Interviewer: The target is profilin from Trichocomaceae: MSWDGYLSQHIVGSGLVDQAILIDQSGQSVWGKASDVELTPEEMNKIAFAFNDPTAAQESGITVGGKKYFFGWIDEPADKIPVLFCAMGKEGIIAAKCTSSILVSHFPDTVPANRAVTLITQQAKYLIDNNL

The starting minibinder is: DEEEEDERRFKELYREYIRLFRAKLKAKSPEEREILRKLMKKAFDEFVEFMAEVDDEEYERLARVIEKLQ

In silico complex, binder last:
């Protein structure tokens, strides 16, 4: 199964997010996407860097597809999966830092954010279990 | 006026969220960290709920105010 197929079937197909993009952990390349939205190199780099130091994200927000989202938090539950949460009204961006990749998603205003976070965390665990 | 009141409320909500975010980073125990994490997330949710009720033009204006708070 291709990366695009995986994202479409298992992540967007859940109905809890409407866009998903998988990028390398350094934020320099796209592995696959199920999204009409393109991440620019600057957008990818800023997402990846926020996991190291969220200062710029707090000051300027996180931009995805040219839209600015307010930075909310990065959680590391006891299992050590860093999950980034940003919001623009009732919709938002959830990104999870995996072993070799970052899973970036967008949830629409029709989906409770906590359910989208749960899905993305579960999928990140799957990727990490496969060294990805 | 309404724009001034909206900007005042925006600043209150955003500053409280930032205060709690910073306090969580400085937490000295797992118990304190968990309390601050919950408070920070609740403060962020209140901020986002306020922002969800403004129209697009006002949203963009208020979002630029964050740059002035930095």
């Amino acid at each position: 199964m291709s990366w695009d197929g995986y994202l479409s079937q298992h992540i967007v197909g859940s109905g809890l997010v409407d866009q998903a993009i998988l990028i390398d952990q350094s934020g320099q390349s796209v592995w696959g996407k199920a999204s009409d939205v393109e991440l620019t190199p600057e957008e990818m780099n800023k997402i990846a860097f926020a996991f190291n130091d969220p200062t710029a994200a707090q000051e300027s927000g996180i931009t995805v597809g040219g839209k600015k989202y307010f930075f909310g938090w990065i959680d590391e539950p006891a299992d050590k999966i860093p999950v980034l949460f940003c919001a623009m009204g009732k919709e938002g961006i959830i990104a999870a830092k995996c072993t070799s990749s970052i899973l970036v998603s967008h949830f629409p205003d029709t989906v409770p954010a906590n359910r989208a976070v749960t899905l993305i965390t579960q999928q990140a665990k799957y990727l990490i279990d496969n060294n990805l | 006026d309404e724009e001034e009141e909206d900007e005042r409320r925006f600043k209150e909500l955003y500053r409280e969220y930032i205060r709690l975010f910073r306090a969580k980073l400085k937490a000295k125990s797992p118990e304190e960290r968990e309390i601050l994490r919950k408070l920070m997330k609740k403060a962020f949710d209140e901020f986002v709920e306020f922002m969800a009720e403004v129209d697009d033009e006002e949203y963009e204006r208020l979002a630029r105010v964050i740059e002035k708070l930095q």

Designer: Every structure here is a computed model, and every binding outcome a prediction rather than a measurement.

Interviewer: Is changing the binder's Q to E at position 70 worthwhile?

Designer: Not especially; predicted binding barely changes, so the starting design remains the parent. This terminal residue stops resting against target E59, while binder I18 picks up target Q58.

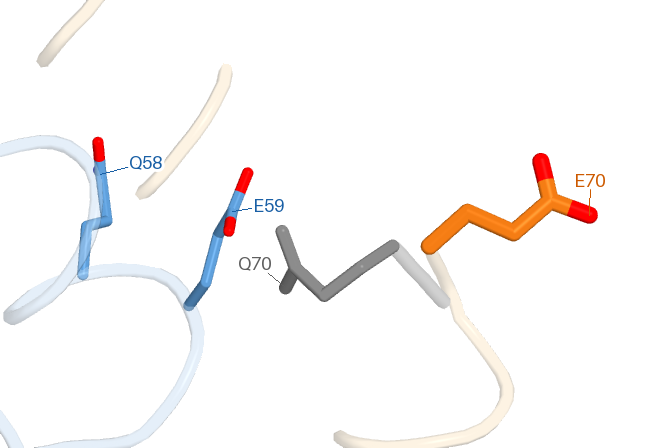
Q to E at position 70, with the old side chain gray, the new one orange, and target Q58 and E59 blue. In every panel, a dashed line is a polar contact in that particular model; a bond that most other predictions lack is treated as absent in the text.

Interviewer: Is binding preserved, improved or reduced by F to L at position 21?

Designer: Reduced, in the prediction, so F stays. Its ring, on helix 1, lies against target Q58 and F71. The variant has no reliable placement on the target, perhaps because leucine cannot cover that surface.

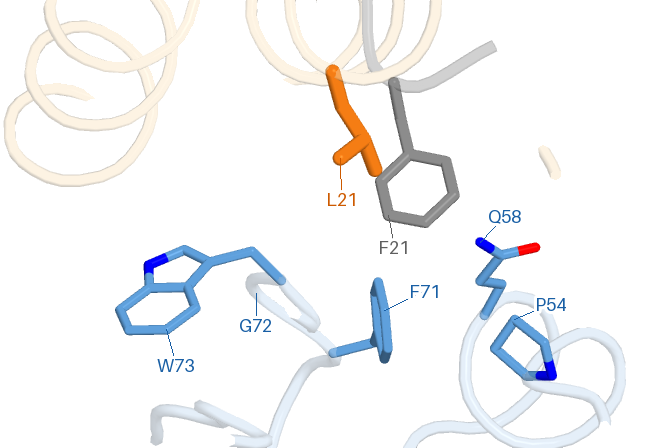
F to L at position 21, near target P54, Q58 and F71.

Interviewer: How would you describe the impact of I to K at position 66?

Designer: Strongly positive, by prediction, and this becomes the parent. Isoleucine, on helix 3, touches target F70. Lysine keeps that contact and adds hydrogen bonds to the backbone of target Q58 and E59, probably because its long hydrocarbon stem ends in a donor group. Binder Y14 and I18 also gain contacts with target Q58, and binder F21 with target T55.

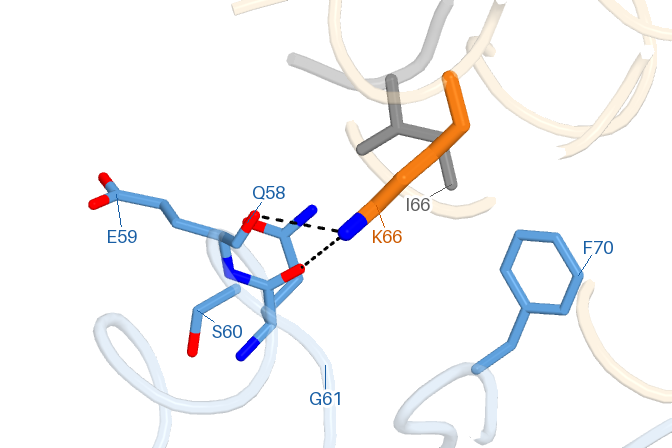
I to K at position 66, with target Q58, E59 and F70.

Interviewer: Does M to S at position 40 make it bind better?

Designer: No, modeled binding is far worse, so M stays. Methionine reaches from helix 2 to target W73, whereas serine, apparently too short, makes no lasting contact. The hydrogen bond from binder Y14 to target Q58 also goes.

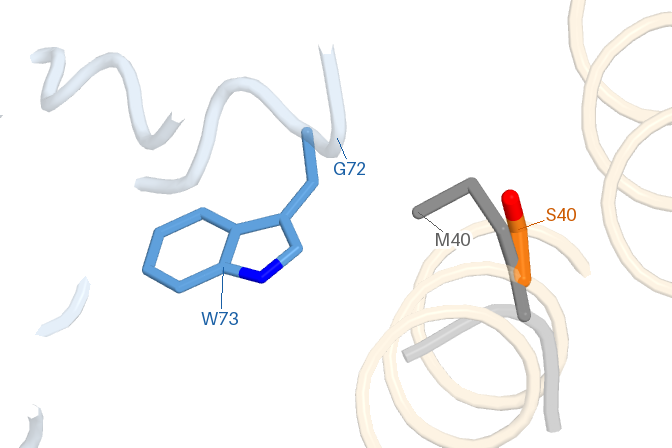
M to S at position 40, beside target G72 and W73.

Interviewer: Would F to V at position 44 be worth keeping?

Designer: No, predicted binding declines sharply. This helix 2 ring sits among target F70, F71, G72, F85 and A87. With valine, no convincing complex emerges, suggesting that this largely nonpolar patch of sheet needs a bigger side chain.

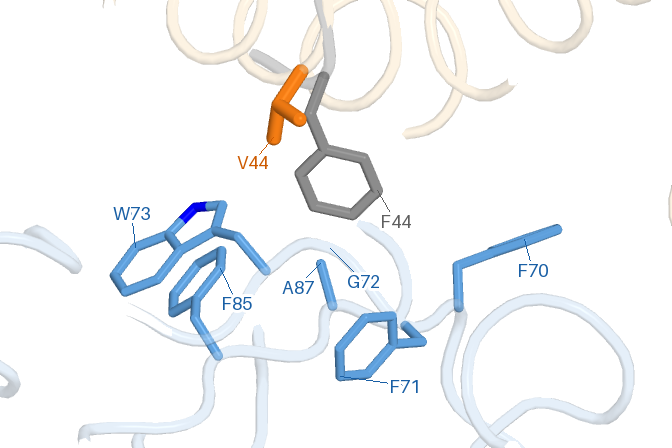
F to V at position 44, overlaid on the parent's pose near target F70, F85 and A87.

Interviewer: Does binding hold, rise or fall with F to K at position 47?

Designer: It falls steeply in the model, so F stays. Phenylalanine, on helix 2, meets target F70, and the variant's placement is uncertain. Putting a charge against that ring is probably costly.

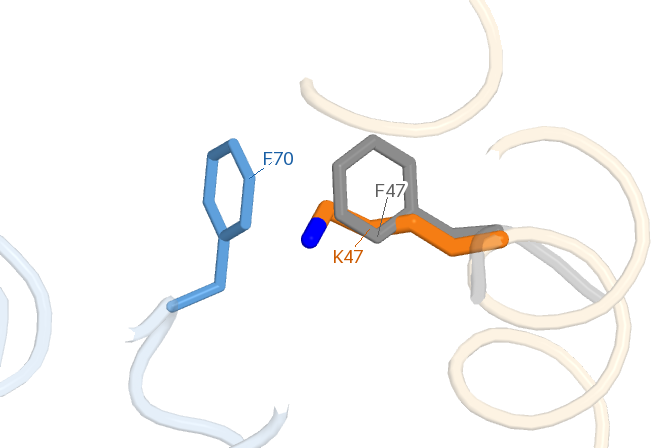
F to K at position 47, overlaid on the parent's pose beside target F70.

Interviewer: What is the impact of E to M at position 67?

Designer: Strongly negative, as predicted binding goes, so E stays. The salt bridge from helix 3 to target K68 disappears, and methionine only grazes target E59. Other contacts shift: binder F10 gains target F70, but binder K66 loses its hydrogen bond to target E59. The rearrangement may matter as well as the lost charge.

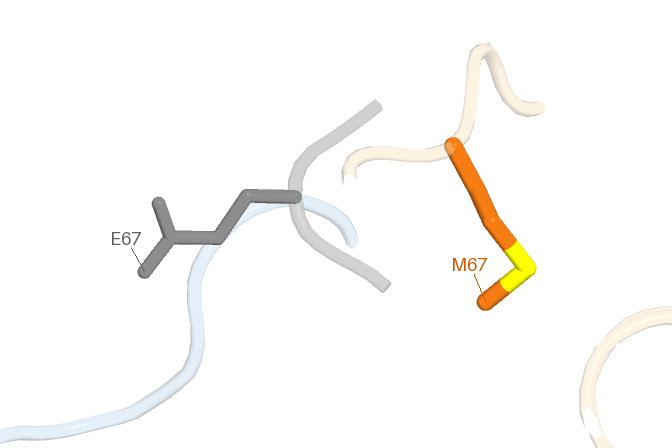
E to M at position 67, with the parent overlaid on the variant's pose.

Interviewer: Does A to L at position 52 improve binding?

Designer: No, it is expected to bind far worse, so A stays. Alanine tucks helix 2 against the target loop at G89 and K90. Leucine leaves no dependable binding arrangement, plausibly for lack of room.

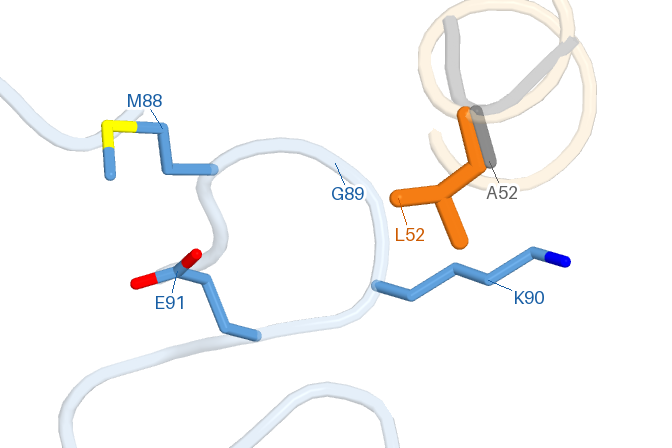
A to L at position 52, overlaid on the parent's pose near target G89 and K90.

Interviewer: Is V to Q at position 48 worth adopting?

Designer: Yes, predicted binding improves, and this variant becomes the parent. Valine, on helix 2, contacts target A87. Glutamine retains that and reaches target G89, hydrogen bonding to its backbone. A longer side chain with a polar tip seems to suit the spot where strand turns into loop.

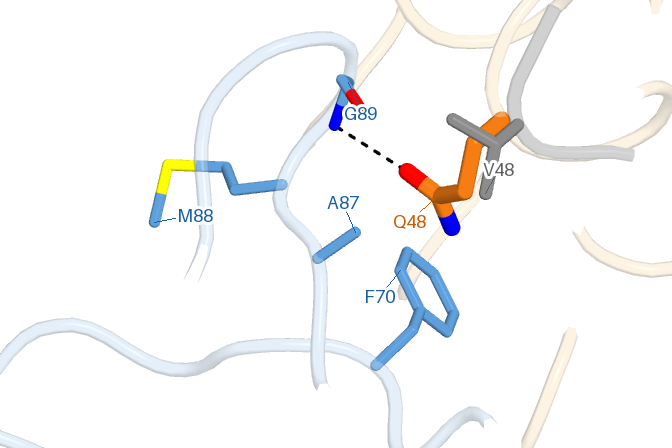
V to Q at position 48, with target A87 and G89.

Interviewer: How does binding fare after Q to N at position 70?

Designer: It is preserved in the model, and the parent stands. Packing against target E59 gives way to a hydrogen bond with its backbone. As with glutamate, this end of the binder seems to matter little.

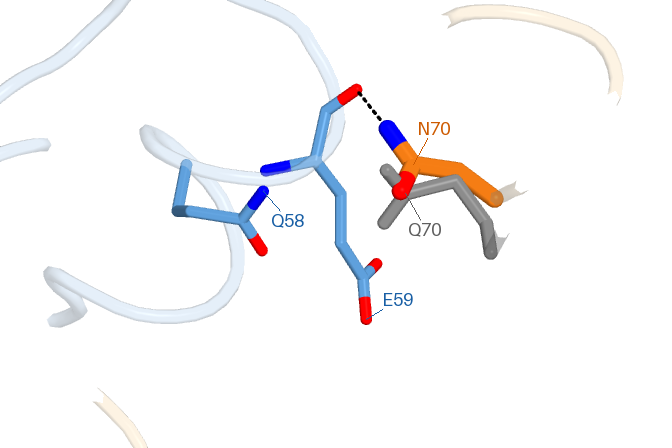
Q to N at position 70, near target Q58 and E59.

Interviewer: How would you describe the effect of Q to H at position 48?

Designer: Very negative, the prediction says, so Q stays. Histidine keeps the contact with target A87 and the backbone hydrogen bond to G89, but no longer nestles against that glycine. Elsewhere, contacts are both gained and lost. A rigid ring may fit less well, though the contacts hardly explain so large a drop.

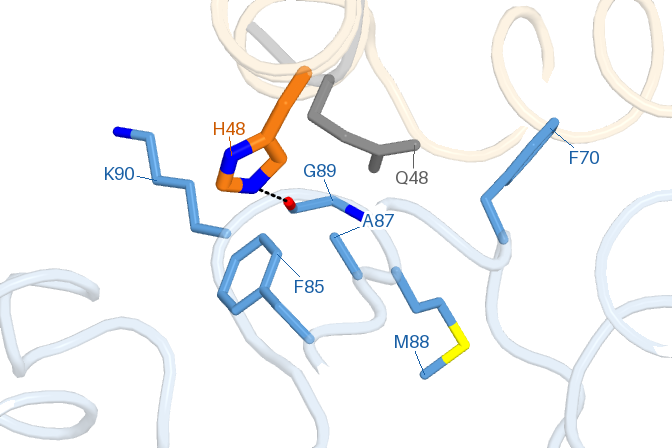
Q to H at position 48, among target A87, M88 and G89.

Interviewer: Does Y to H at position 59 help binding?

Designer: No, computed binding is worse, so Y stays. Tyrosine, on helix 3, spans target F70 and M88, while the smaller histidine holds only M88. That shorter reach may be the cause, although binder F21 and Q48 lose contacts too.

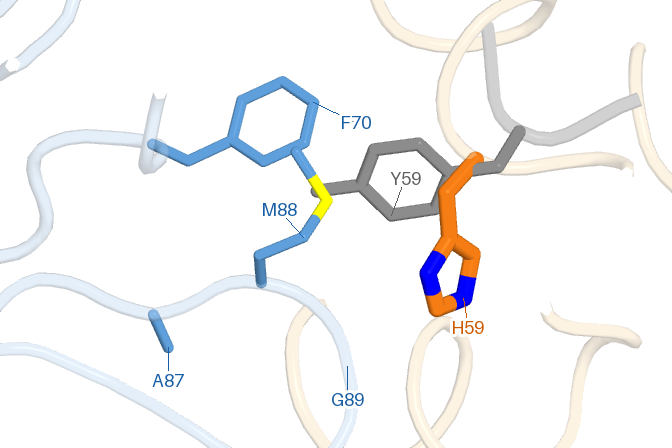
Y to H at position 59, beside target F70 and M88.

Interviewer: Would A to Y at position 63 be a mutation to keep?

Designer: Yes, modeled binding improves, making this the parent. Alanine, on helix 3, scarcely reaches target F70. Tyrosine lies along target K68, Y69 and F70 and hydrogen bonds to the Y69 backbone, apparently filling unused space. Binder Y59 gains a hydrogen bond to the target K68 backbone, while binder K66 loses its bond to target Q58.

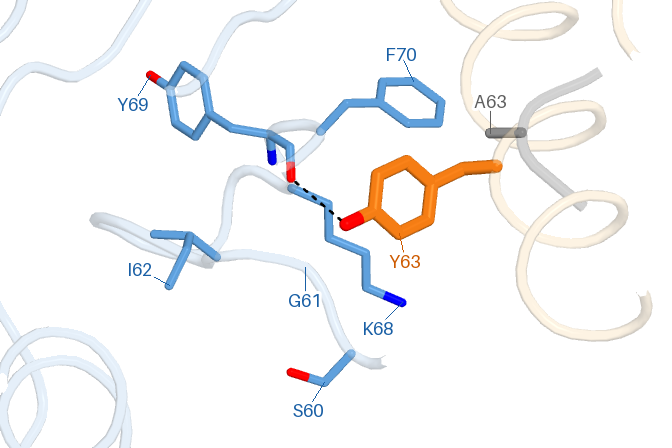
A to Y at position 63, with target K68, Y69 and F70.

Interviewer: Is binding preserved, improved or reduced following F to E at position 10?

Designer: Greatly reduced, by prediction, so F stays. In the parent, this helix 1 ring touches target F70. The variant finds no trustworthy fit, possibly because a carboxylate is poorly tolerated in nonpolar surroundings.

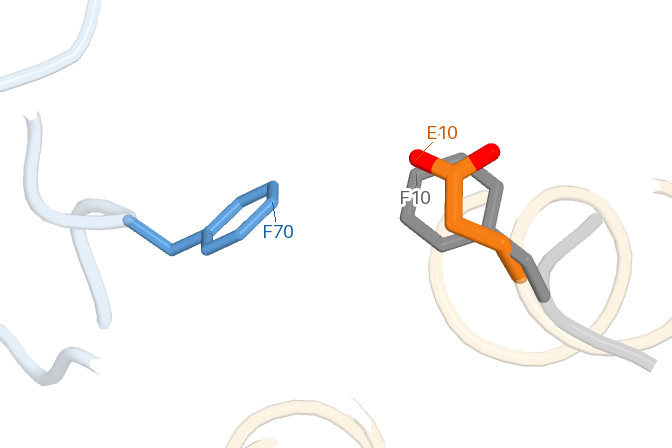
F to E at position 10, overlaid on the parent's pose beside target F70.

Interviewer: What impact does E to K at position 67 have?

Designer: Negligible in the model, so the parent stands. Glutamate now only brushes target K68, and lysine has no stable partner. Binder E60 forms a salt bridge with target K68 instead, which may compensate. The parent has changed since the methionine variant, so the two are not directly comparable.

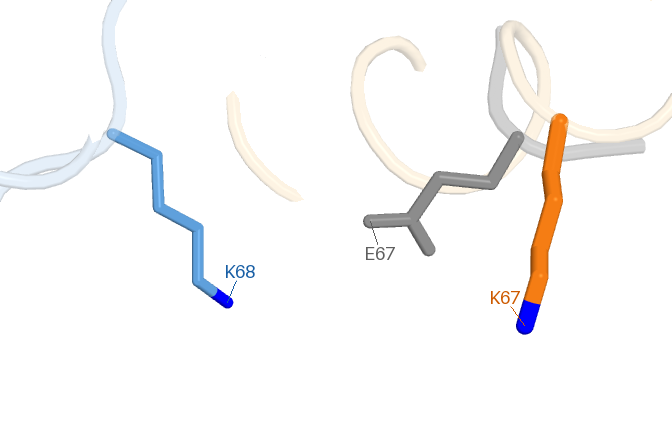
E to K at position 67, near target K68.

Interviewer: Does F to L at position 10 strengthen binding?

Designer: No, predicted binding stays about the same, and F is retained. Leucine lets go of target F70, while binder Q48 gains contact there. Set beside the glutamate result, this suggests that nonpolar character matters more here than the ring's contact.

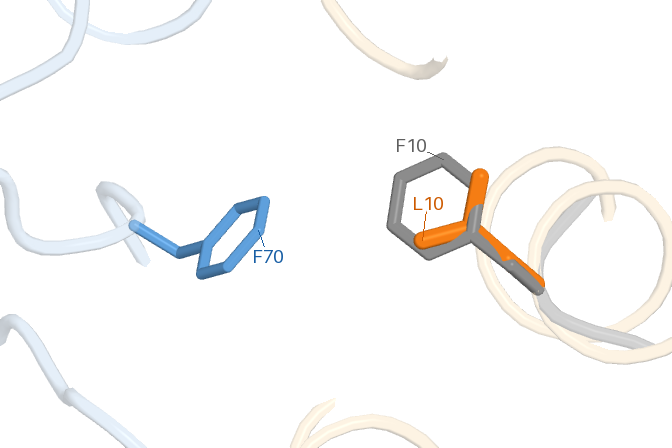
F to L at position 10, with target F70.

Interviewer: Is there anything to gain from E to R at position 34?

Designer: Not especially; computed binding barely moves, so E stays. Neither side chain engages the target from this helix 2 site, though binder K41 loses its packing against target D75.

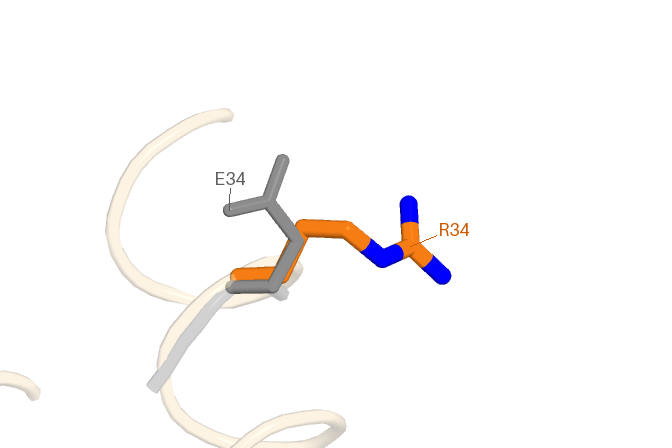
E to R at position 34 of the binder.

Interviewer: What happens to binding with R to E at position 9?

Designer: It is predicted to hold, and the parent is unchanged. This helix 1 position has no persistent target contact before or after, which probably explains why reversing its charge is tolerated.

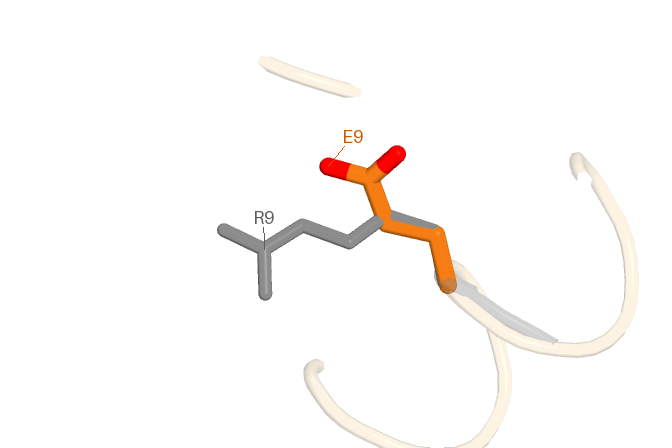
R to E at position 9 of the binder.

Interviewer: How would you rate the impact of E to D at position 60?

Designer: Negligible, going by the prediction, so E stays. Neither acidic side chain keeps hold of the target from this spot on helix 3.

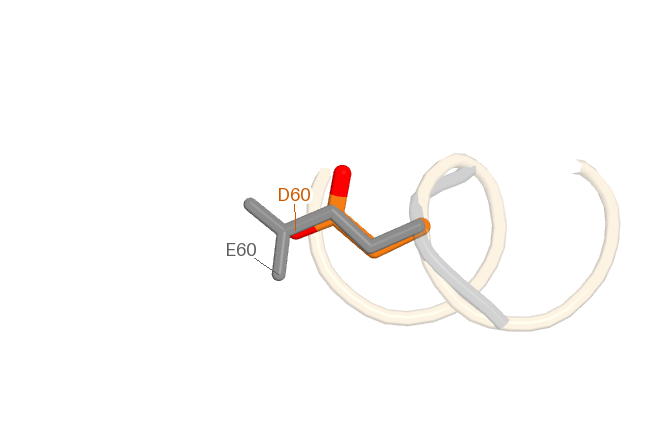
E to D at position 60 of the binder.

Interviewer: Which design comes out best overall?

Designer: The one combining I to K at position 66, V to Q at position 48 and A to Y at position 63. It has a confidently modeled interface and is predicted to bind far better than the start.

Its sequence is: DEEEEDERRFKELYREYIRLFRAKLKAKSPEEREILRKLMKKAFDEFQEFMAEVDDEEYERLYRVKEKLQ

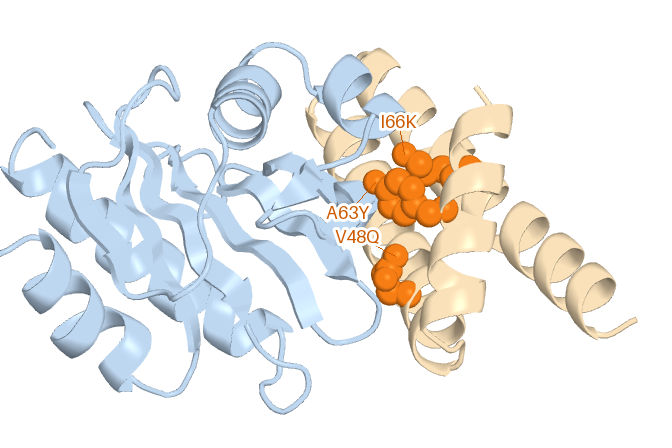
The final complex, with the target pale blue, the binder pale orange and the mutated side chains as orange spheres.

Interviewer: What does this target want from a binder?

Designer: The predictions favor nonpolar cover for its sheet, especially target F70, which is surrounded by binder F10, F44, F47, M51, Y59 and Y63. Large aromatics are preferred at binder positions 44, 47, 59 and 63, and at 21 against target Q58 and F71. Position 10 also accepts leucine, while 40 does better with methionine's reach toward target W73.

They also favor side chains that pack while hydrogen bonding to the target backbone, as binder Q48, Y63 and K66 all do. Binder Y17 does likewise, and binder R37 and K41 form salt bridges with target D75, though no variant tests those three.

The models argue against shrinking the nonpolar anchors, and against glutamate at binder position 10, lysine at 47, histidine at 48, bulk at 52, or methionine in place of a salt-bridging glutamate at 67. Changes at 9, 34, 60 and 70 make little predicted difference.